# Nanobody substitutions against a Roadblock/LC7 domain

The nanobody covers a strand and a neighbouring helical patch on a Roadblock/LC7 domain-containing protein from unclassified Oscillospiraceae. This surface mixes acidic side chains, hydrophobic groups and backbone available for hydrogen bonding. All structures here are computed, and every gain, loss or neutral effect is likewise an estimate, not a measurement.

Target sequence: MSIRQFIEENNIAVFVRADLKTCEFEITEGSARLSSRDLLEQLILNGSVEGLKNSIKDQLMPRIWMQGRTKCFVCQPDENCLVALFLDSDLDLKELYLYAKRLDSLLAKVM

Starting binder: QVQLQESGGGLVQAGGSLRLSCAASGNTSSIRTIGWYRQAPGKEREFVAAINRDGNPLYADSVKGRFTISRDNAKNTVYLQMNSLKPEDTAVYYCASLSRRYWGQGTQVTVSS

Folding the sequences together gives this model.
């Protein structure tokens, strides 16, 4: 499964790769819609790779942010890479966490 | 070290068009996503558009449909084509890596009503 296929099959609106060695972001927008851009702006567009790394320190992974329907899952597919997945979801908290874990597992196979 | 240099700003009437360029030099292989931010007088810088190495773009909602970002890898240059310009597009436009570690010096865009 390619990263493009992962994005589209899982309705990811924005896929962000953070390279922990170079401290650079790479963004890929999928075809799915995102109801709010506020988390994307806060965490990525107005944030930093170091800030994202610090935000997961001592946190249960994948780390989840929520704002209304919009969610951001931060996964770590390997020691030098973080991935932030932005998508809309109406799942309740328990189901949302199980979904985030499933995506994290799939991402590890794609990366 | 990466250097980013903007060009193409200017004065244009509402409804007009401008094309901004961002030339990248130095160790450009380390740049994965290049974007444009803008800052209007008295306001904070805001995201405008970005493009990754594969040419996949991302736009702020306020410019989607009017602005087009593109990349010429042979010239290490990113372009922002700005159409249907409005007075509220008036700002200094900055080219930047998306990590915001590298910034250009900015180019002024002024849209008269």
């Amino acid at each position: 499964m390619s990263i493009r296929q992962f994005i589209e099959e899982n309705n990811i609106a924005v896929f962000v790769r953070a390279d922990l060695k170079t401290c650079e972001f790479e963004i890929t927008e999928g075809s799915a819609r995102l109801s709010s851009r506020d988390l994307l702006e806060q965490l990525i567009l107005n944030g930093s790779v170091e800030g994202l790394k610090n935000s997961i320190k001592d946190q249960l992974m994948p780390r989840i942010w929520m704002q209304g329907r919009t969610k951001c899952f931060v996964c770590q597919p390997d020691e030098n890479c973080l991935v932030a997945l932005f998508l809309d979801s109406d799942l309740d908290l328990k189901e949302l966490y199980l979904y985030a874990k499933r995506l994290d597992s799939l991402l590890a196979k794609v990366m | 070290q990466v250097q980013l240099q903007e060009s193409g700003g200017g004065l244009v009437q509402a409804g007009g068009s401008l094309r901004l360029s961002c030339a990248a030099s130095g160790n450009t292989s380390s740049i994965r996503t290049i974007g444009w931010y803008r800052q209007a007088p008295g306001k904070e810088r805001e995201f405008v558009a970005a493009i990754n190495r594969d040419g996949n773009p991302l736009y702020a909602d306020s410019v989607k449909g009017r602005f087009t970002i593109s990349r010429d890898n042979a010239k290490n240059t990113v372009y922002l084509q700005m159409n249907s310009l409005k007075p509220e597009d008036t700002a200094v436009y900055y080219c930047a890596s998306l990590s915001r570690r590298y910034w250009g010096q900015g180019t002024q865009v002024t849209v008269s009503s």

Numbering runs sequentially along each chain, without an antibody scheme. The binder's three CDR loops meet the target strand from Cys23 to Glu29, while its framework residues Tyr37 and Phe47 rest on the target's helical Leu45. Every substitution is in the binder, and each candidate is compared with the baseline, the best design so far.

## Candidate 1: Arg53→Tyr and Tyr102→Val

Two changes are made, Arg53→Tyr in CDR2 and Tyr102→Val in CDR3, and the predicted outcome is a steep decline in binding. The original residues only graze the target's Glu26 and Glu24, respectively, yet the variant has no reliable pose. Such light contacts do not explain the loss.

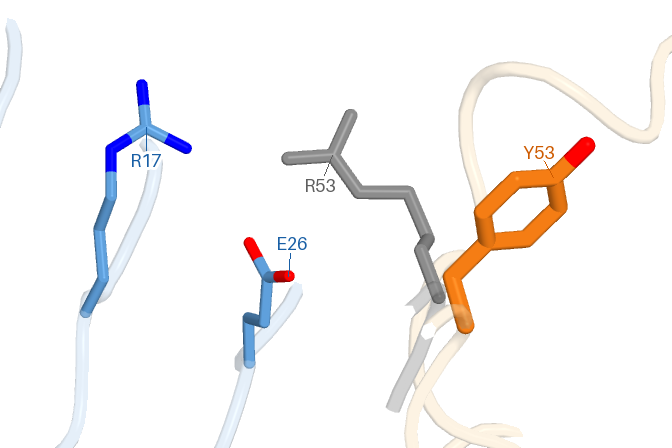
Arg53→Tyr beside target Arg17 and Glu26, with the old side chain gray, the new one orange and target residues blue. Here and below, any dashes link polar atoms that lie close in one sampled model; the description keeps to bonds found in a majority of the models.

## Candidate 2: Arg32→Tyr and Arg101→Leu

In a word, the prediction for Arg32→Tyr with Arg101→Leu is better. In CDR1, Arg32 packs against target Glu26, whereas tyrosine spreads over target Asp19, Glu24, Phe25 and Glu26 and hydrogen-bonds to Asp19. In CDR3, position 101 trades a hydrogen bond to the backbone of target Thr22 for packing on target Cys23, a suitable neighbour for leucine. Binder Ile31 also settles against target Glu24. Broader packing may explain the gain, though neither substitution is isolated. Both enter the baseline.

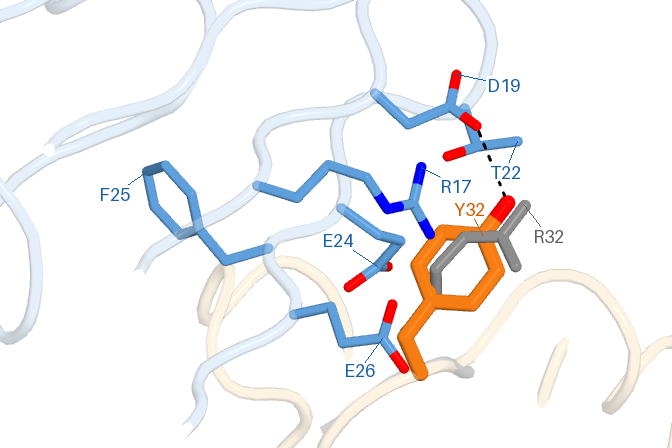
Arg32→Tyr near target Asp19, Glu24, Phe25 and Glu26.

## Candidate 3: Ile31→Leu

Ile31→Leu presumably makes the binder inferior to the baseline in predicted binding. This CDR1 isoleucine packs on target Glu24, which leucine hardly reaches. The two are equal in size but branch differently, and that seems to cost contact in this setting. The baseline stands.

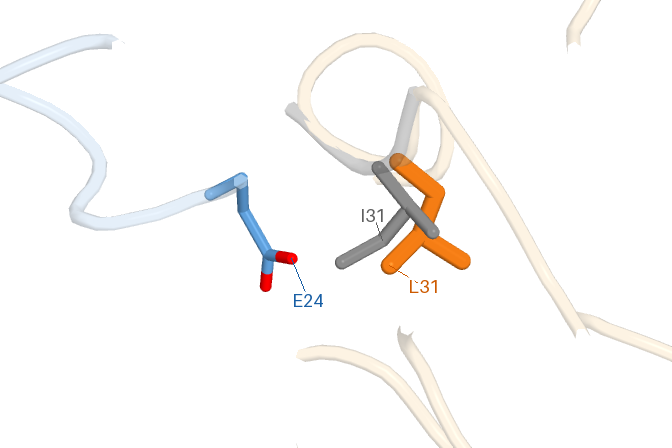
Ile31→Leu beside target Glu24.

## Candidate 4: Ile31→Leu, Tyr32→Arg and Thr33→Ser

Together, the CDR1 substitutions Ile31→Leu, Tyr32→Arg and Thr33→Ser enhance predicted affinity. Leu31 again only brushes target Glu24. Arg32 gives up tyrosine's hydrogen bond and broad packing but forms a salt bridge with target Glu26, close to the like-charged target Arg17. Binder Arg53 loses both its own bridge to Glu26 and its proximity to Arg17. Ser33 keeps threonine's hydrogen bond to the backbone of target Ile27, without the packing.

Since Leu31 alone is unfavorable, the gain probably comes from the other substitutions or their interplay. All three join Leu101 in the baseline.

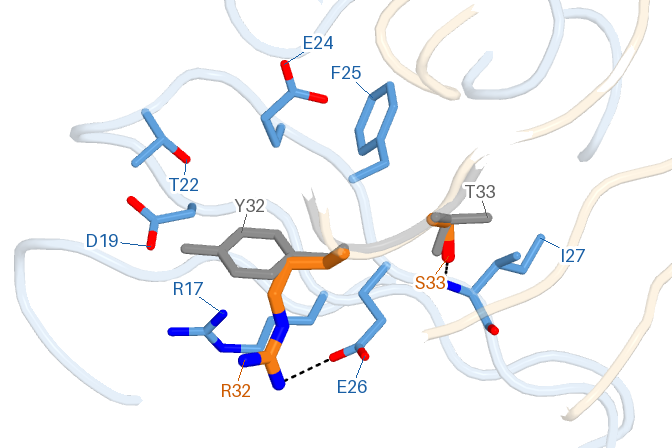
Tyr32→Arg and Thr33→Ser near target Arg17, Glu26 and Ile27.

## Candidate 5: Ser33→Leu, Asn52→His and Tyr59→Ser

With Ser33→Leu, Asn52→His and Tyr59→Ser, the modelled grip on the target is far looser, and no convincing complex forms. Binder Ser33 and CDR2's Asn52 both hydrogen-bond to the backbone of target Ile27, and Asn52 also bonds to target Thr28. Leucine has no hydroxyl and histidine places its polar atoms differently, so these bonds may be lost. Binder Tyr59 bonds to target Arg37 through its backbone, which serine could in principle still do.

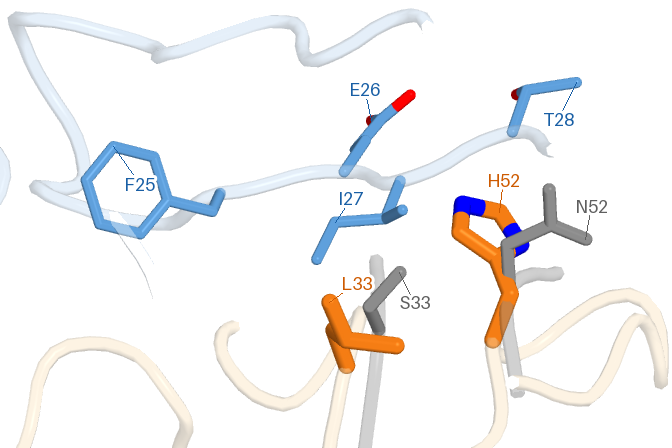
Ser33→Leu and Asn52→His along target Phe25, Glu26, Ile27 and Thr28.

## Candidate 6: Asn56→Leu and Ser99→Trp

The binding outlook for Asn56→Leu with Ser99→Trp is likely very negative, and the binder's placement becomes uncertain. In the baseline, CDR2's Asn56 packs on target Thr28 and hydrogen-bonds to the backbone of target Glu29, while CDR3's Ser99 packs on and bonds to target Glu24. Leucine cannot make a side-chain hydrogen bond, and tryptophan may be too bulky for serine's place. Either could be responsible.

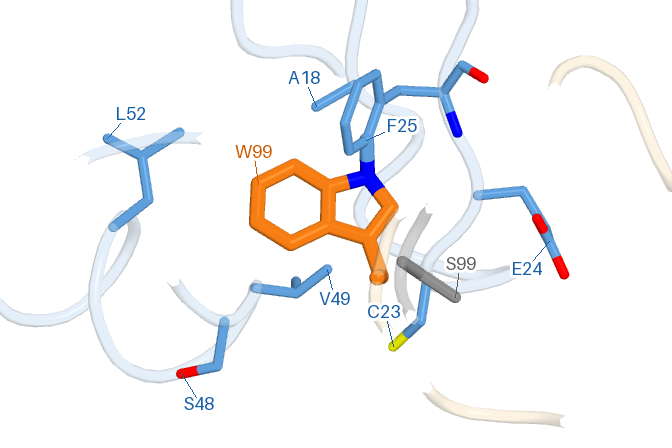
Ser99→Trp near target Cys23, Glu24, Phe25 and Val49.

## Candidate 7: Arg32→Thr and Asn52→Trp

Arg32→Thr and Asn52→Trp are introduced, and the computed result is a sharp decline, with no dependable pose. Threonine cannot replace the salt bridge from binder Arg32 to target Glu26. Tryptophan puts a large ring where binder Asn52 bonds to target Ile27 and Thr28. The pair plausibly weakens two neighbouring holds on the strand.

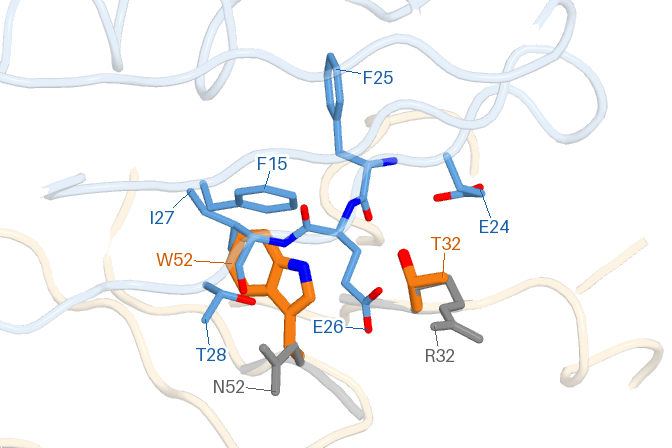
Arg32→Thr and Asn52→Trp, laid onto the baseline pose, near target Glu26, Ile27 and Thr28.

## Candidate 8: Ser33→Asn and Ser99→Arg

Summed up briefly, Ser33→Asn with Ser99→Arg is predicted to be much worse. The two binder serines hydrogen-bond to the target's Ile27 backbone and to its Glu24, respectively, and without them the binder finds no settled position. Both replacements are polar but longer, which suggests that polarity alone is not enough at one or both sites.

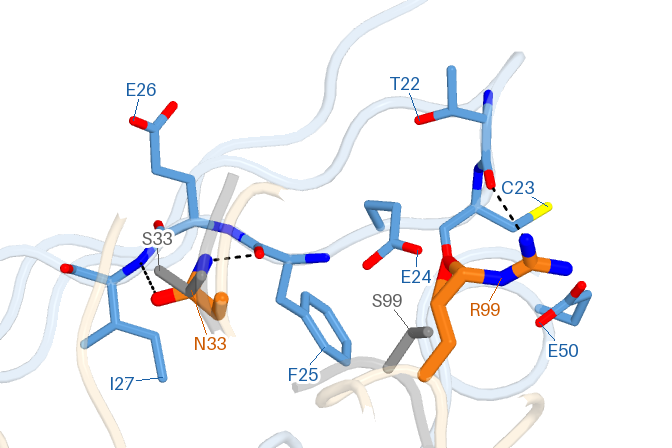
Ser99→Arg and Ser33→Asn along target Glu24, Phe25, Glu26 and Ile27.

## Candidate 9: Arg53→Asp and Leu58→Pro

In modelled binding, Arg53→Asp with Leu58→Pro falls far below the baseline, and the pose is unreliable. Binder Arg53 lies at the fringe of target Glu26, where aspartate could be repelled. Binder Leu58 packs on target Ile27 and Leu45, and proline would shorten that hydrophobic reach while constraining the CDR2 backbone. The two effects cannot be separated.

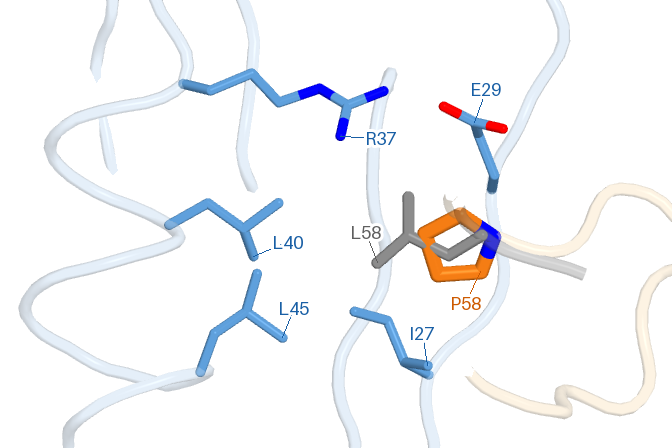
Leu58→Pro, laid onto the baseline pose, near target Ile27, Leu40 and Leu45.

## Candidate 10: Ser97→Glu and Leu98→Ser

The CDR3 substitutions Ser97→Glu and Leu98→Ser greatly reduce predicted affinity, leaving no credible complex. Binder Ser97 skims target Glu24, so glutamate would bring like charges together. Binder Leu98 packs on target Phe25 and Ile27, a hydrophobic patch that a small, polar serine probably covers poorly.

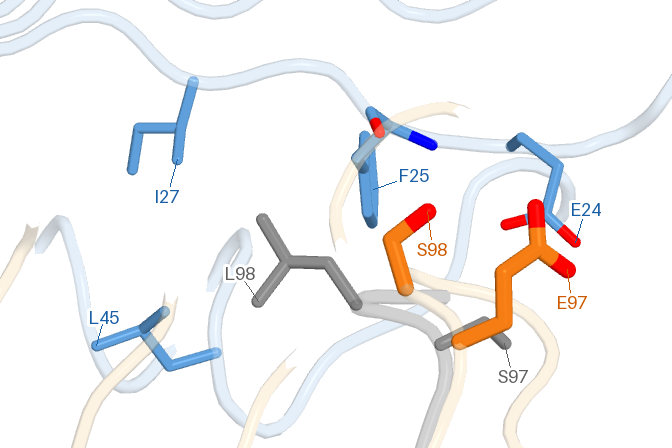
Leu98→Ser and Ser97→Glu, laid onto the baseline pose, near target Glu24, Phe25 and Ile27.

## Candidate 11: Leu31→Tyr and Leu101→Thr

The Leu31→Tyr, Leu101→Thr variant is expected to grip much more loosely. Tyr31 packs on target Glu24 more fully than leucine, and new hydrogen bonds link binder Ser97 to target Glu24 and binder Arg100 to the backbone of target Ile44. Thr101, however, makes only glancing contact with target Cys23 and Glu24. Lost packing on Cys23 may contribute, but the contacts hardly account for so large a drop.

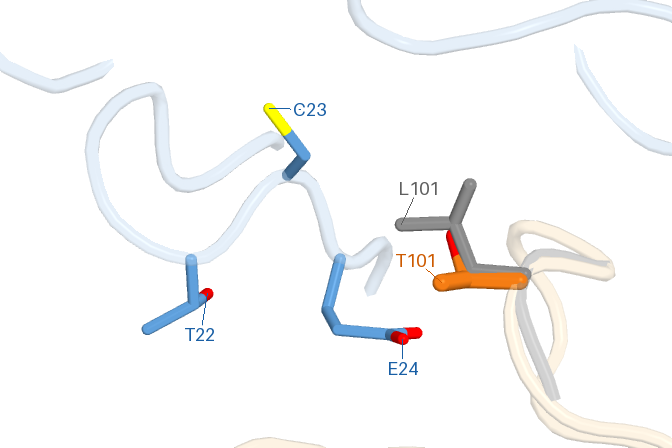
Leu101→Thr beside target Thr22, Cys23 and Glu24.

## Candidate 12: Arg32→Phe and Tyr102→Phe

For Arg32→Phe with Tyr102→Phe, the predicted binding outlook is strongly negative. Phe32 covers target Asp19, Glu24, Phe25 and Glu26, as tyrosine does in candidate 2, but lacks a hydroxyl for Asp19. The salt bridge to Glu26 passes to binder Arg53, which also nears target Arg17. Position 102 stays marginal to target Glu24. A nonpolar ring among acidic groups may be costly, although Phe102 could share the blame.

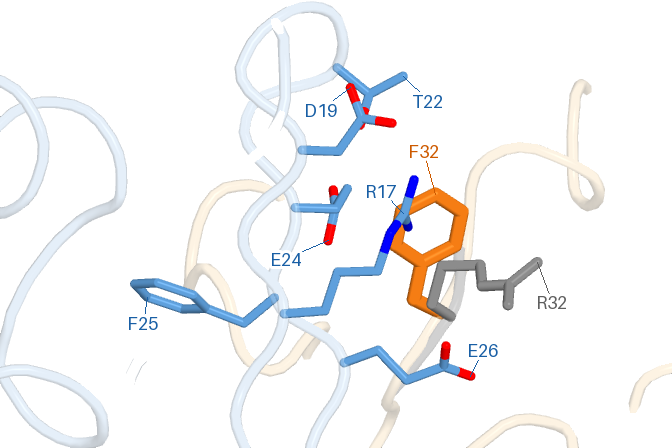
Arg32→Phe near target Asp19, Glu24, Phe25 and Glu26.

## Candidate 13: Thr28→Ile

Thr28→Ile is made in the binder's CDR1, and the predicted outcome is essentially no change in binding. Neither side chain keeps a lasting contact with the target, which fits the neutral result. The baseline retains threonine.

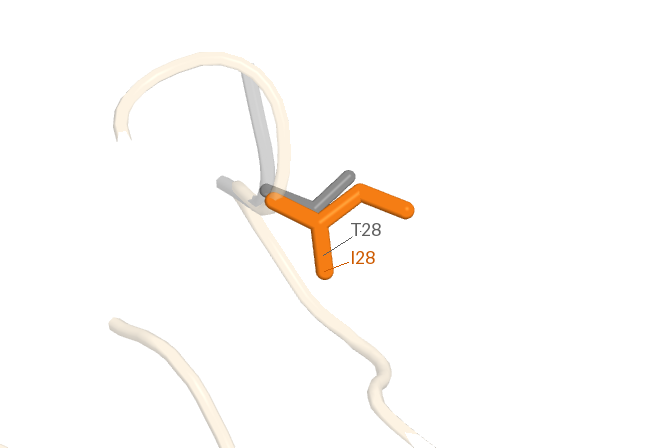
Thr28→Ile in the binder, with no target residue close enough to draw.

## Candidate 14: Ser33→Thr and Arg53→Tyr

The short verdict on Ser33→Thr with Arg53→Tyr is far worse predicted binding. Thr33 keeps the hydrogen bond to the backbone of target Ile27, and Tyr53, like arginine, only grazes target Glu26. Binder Ser97 gains a bond to target Glu24, and binder Arg32 is no longer near target Arg17. Binder Asp54, though, approaches the like-charged Glu26, a possible penalty. Tyr53 also appears in candidate 1, but neither candidate tests it alone.

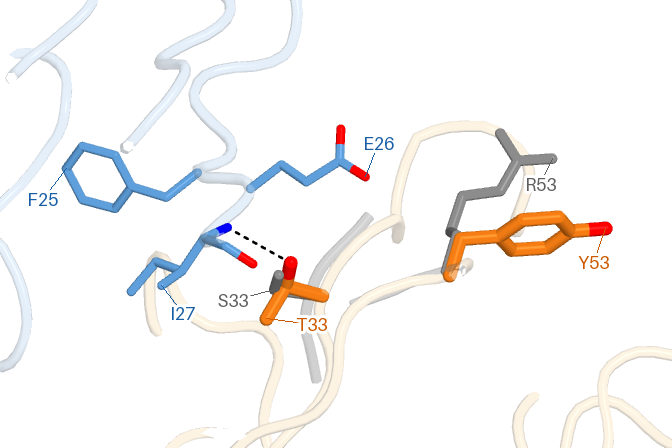
Ser33→Thr and Arg53→Tyr near target Phe25, Glu26 and Ile27.

## Candidate 15: Ser99→Arg

Ser99→Arg presumably leaves the binder far inferior to the baseline in predicted binding, with no trustworthy pose. Arginine might seem a natural partner for target Glu24, but serine already packs and hydrogen-bonds there, and the likely problem is room for a long side chain. Because this substitution is so damaging by itself, candidate 8 says little about Asn33.

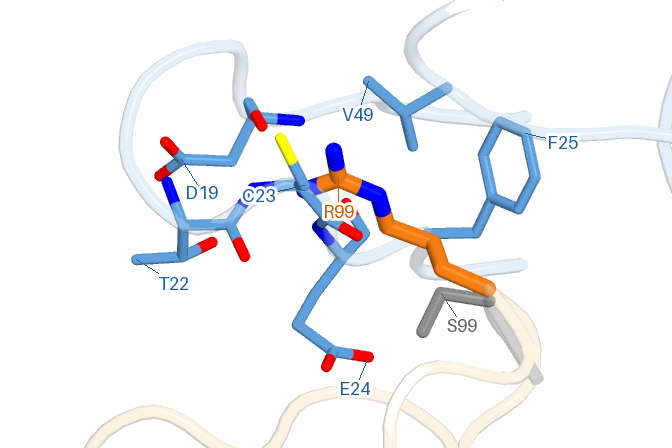
Ser99→Arg, laid onto the baseline pose, near target Cys23, Glu24 and Phe25.

## Candidate 16: Ile34→Met

The Ile34→Met substitution in CDR1 enhances predicted affinity. Neither residue has a persistent target contact, but the neighbours gain some. Binder Arg32 now packs on target Glu24, and binder Ser33 hydrogen-bonds to target Glu26 through both backbone and side chain. The flexible, unbranched methionine may let the loop sit more closely against the strand. Met34 joins the baseline.

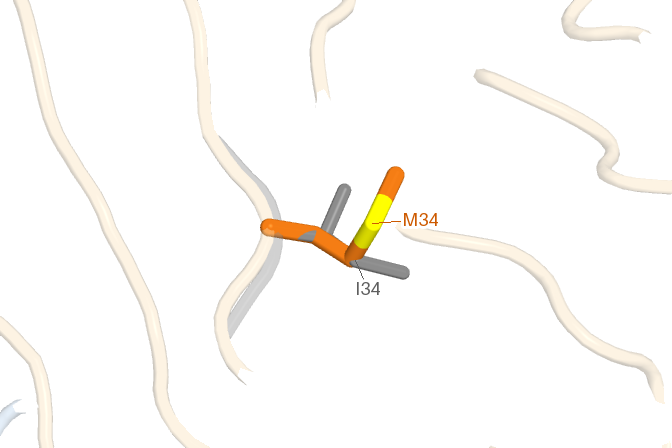
Ile34→Met, with no target residue near enough to show.

## Candidate 17: Ser33→Tyr, Asn52→Lys and Tyr59→Asp

With Ser33→Tyr, Asn52→Lys and Tyr59→Asp, the computed grip is far looser and the pose is in doubt. Binder Ser33 hydrogen-bonds to target Phe25, Glu26 and Ile27, in a space that tyrosine may overfill. Lysine is unlikely to reproduce the bonds from binder Asn52 to target Ile27 and Thr28. Aspartate could keep position 59's backbone bond to target Arg37, but its separate effect is unknown.

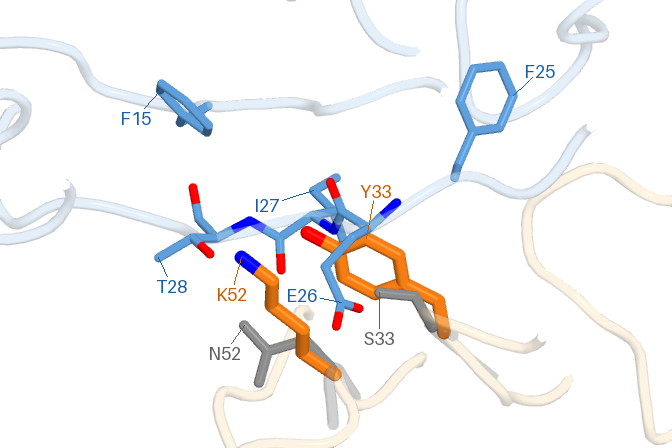
Ser33→Tyr and Asn52→Lys, laid onto the baseline pose, along target Phe25, Glu26, Ile27 and Thr28.

## Candidate 18: Pro57→Thr, Leu98→Ile and Ser99→Thr

The binding outlook for Pro57→Thr, Leu98→Ile and Ser99→Thr is likely very negative, with no well-defined complex. Binder Pro57 scarcely meets target Glu29 but may help shape CDR2. The other two substitutions preserve the chemistry facing target Phe25, Ile27 and Glu24, while adding branches next to the backbone. Shape may therefore matter here, though no single cause is established.

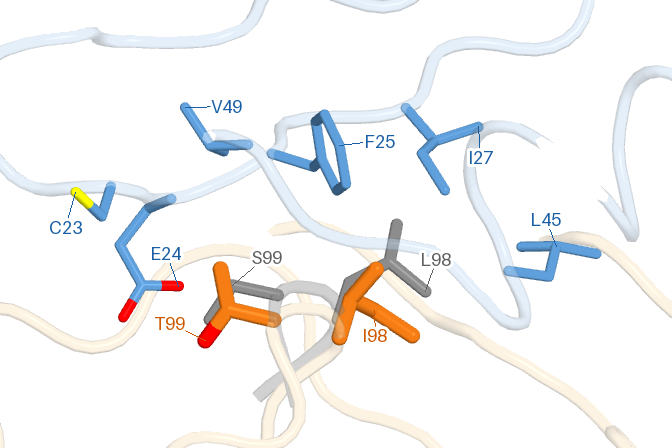
Leu98→Ile and Ser99→Thr near target Glu24, Phe25 and Ile27.

## What the predictions favor

The best design is candidate 16, which is predicted to bind far better than the start and has a confidently modelled interface. It carries Ile31→Leu, Thr33→Ser, Ile34→Met and Arg101→Leu, with position 32 back at arginine.

Final binder: QVQLQESGGGLVQAGGSLRLSCAASGNTSSLRSMGWYRQAPGKEREFVAAINRDGNPLYADSVKGRFTISRDNAKNTVYLQMNSLKPEDTAVYYCASLSRLYWGQGTQVTVSS

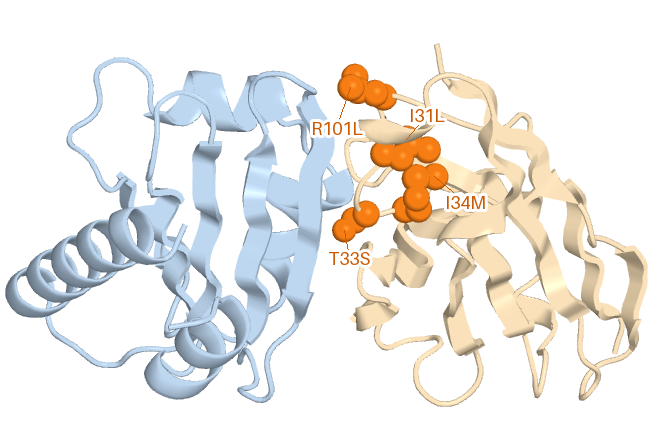
The final complex, with the target pale blue, the binder pale orange and side chains that differ from the start as orange spheres.

Along the target strand, the predictions favor compact hydrogen-bonding side chains: binder Ser33 against Phe25 to Ile27, Asn52 against Ile27 and Thr28, and Ser99 against Glu24. Binder Arg32 and Arg53 lie against the acidic Glu26, and methionine at 34 seems to help indirectly.

Hydrophobic target residues are best met by leucines, with binder Leu98 on Phe25 and Ile27, Leu58 on Ile27, and Leu101 on Cys23. On the helical side, binder Tyr37 and Phe47 cover target Leu45, and binder Arg100 bonds to the target backbone from Leu45 to Gly47, though none of these three is varied.

The clearest thing to avoid is arginine at binder position 99. Combined substitutions also argue against larger residues at 33, 52 and 99, acids near target Glu24 and Glu26, and replacing the packing leucines. Extra contacts do not guarantee better predicted binding, and the models favor a close fit to the strand.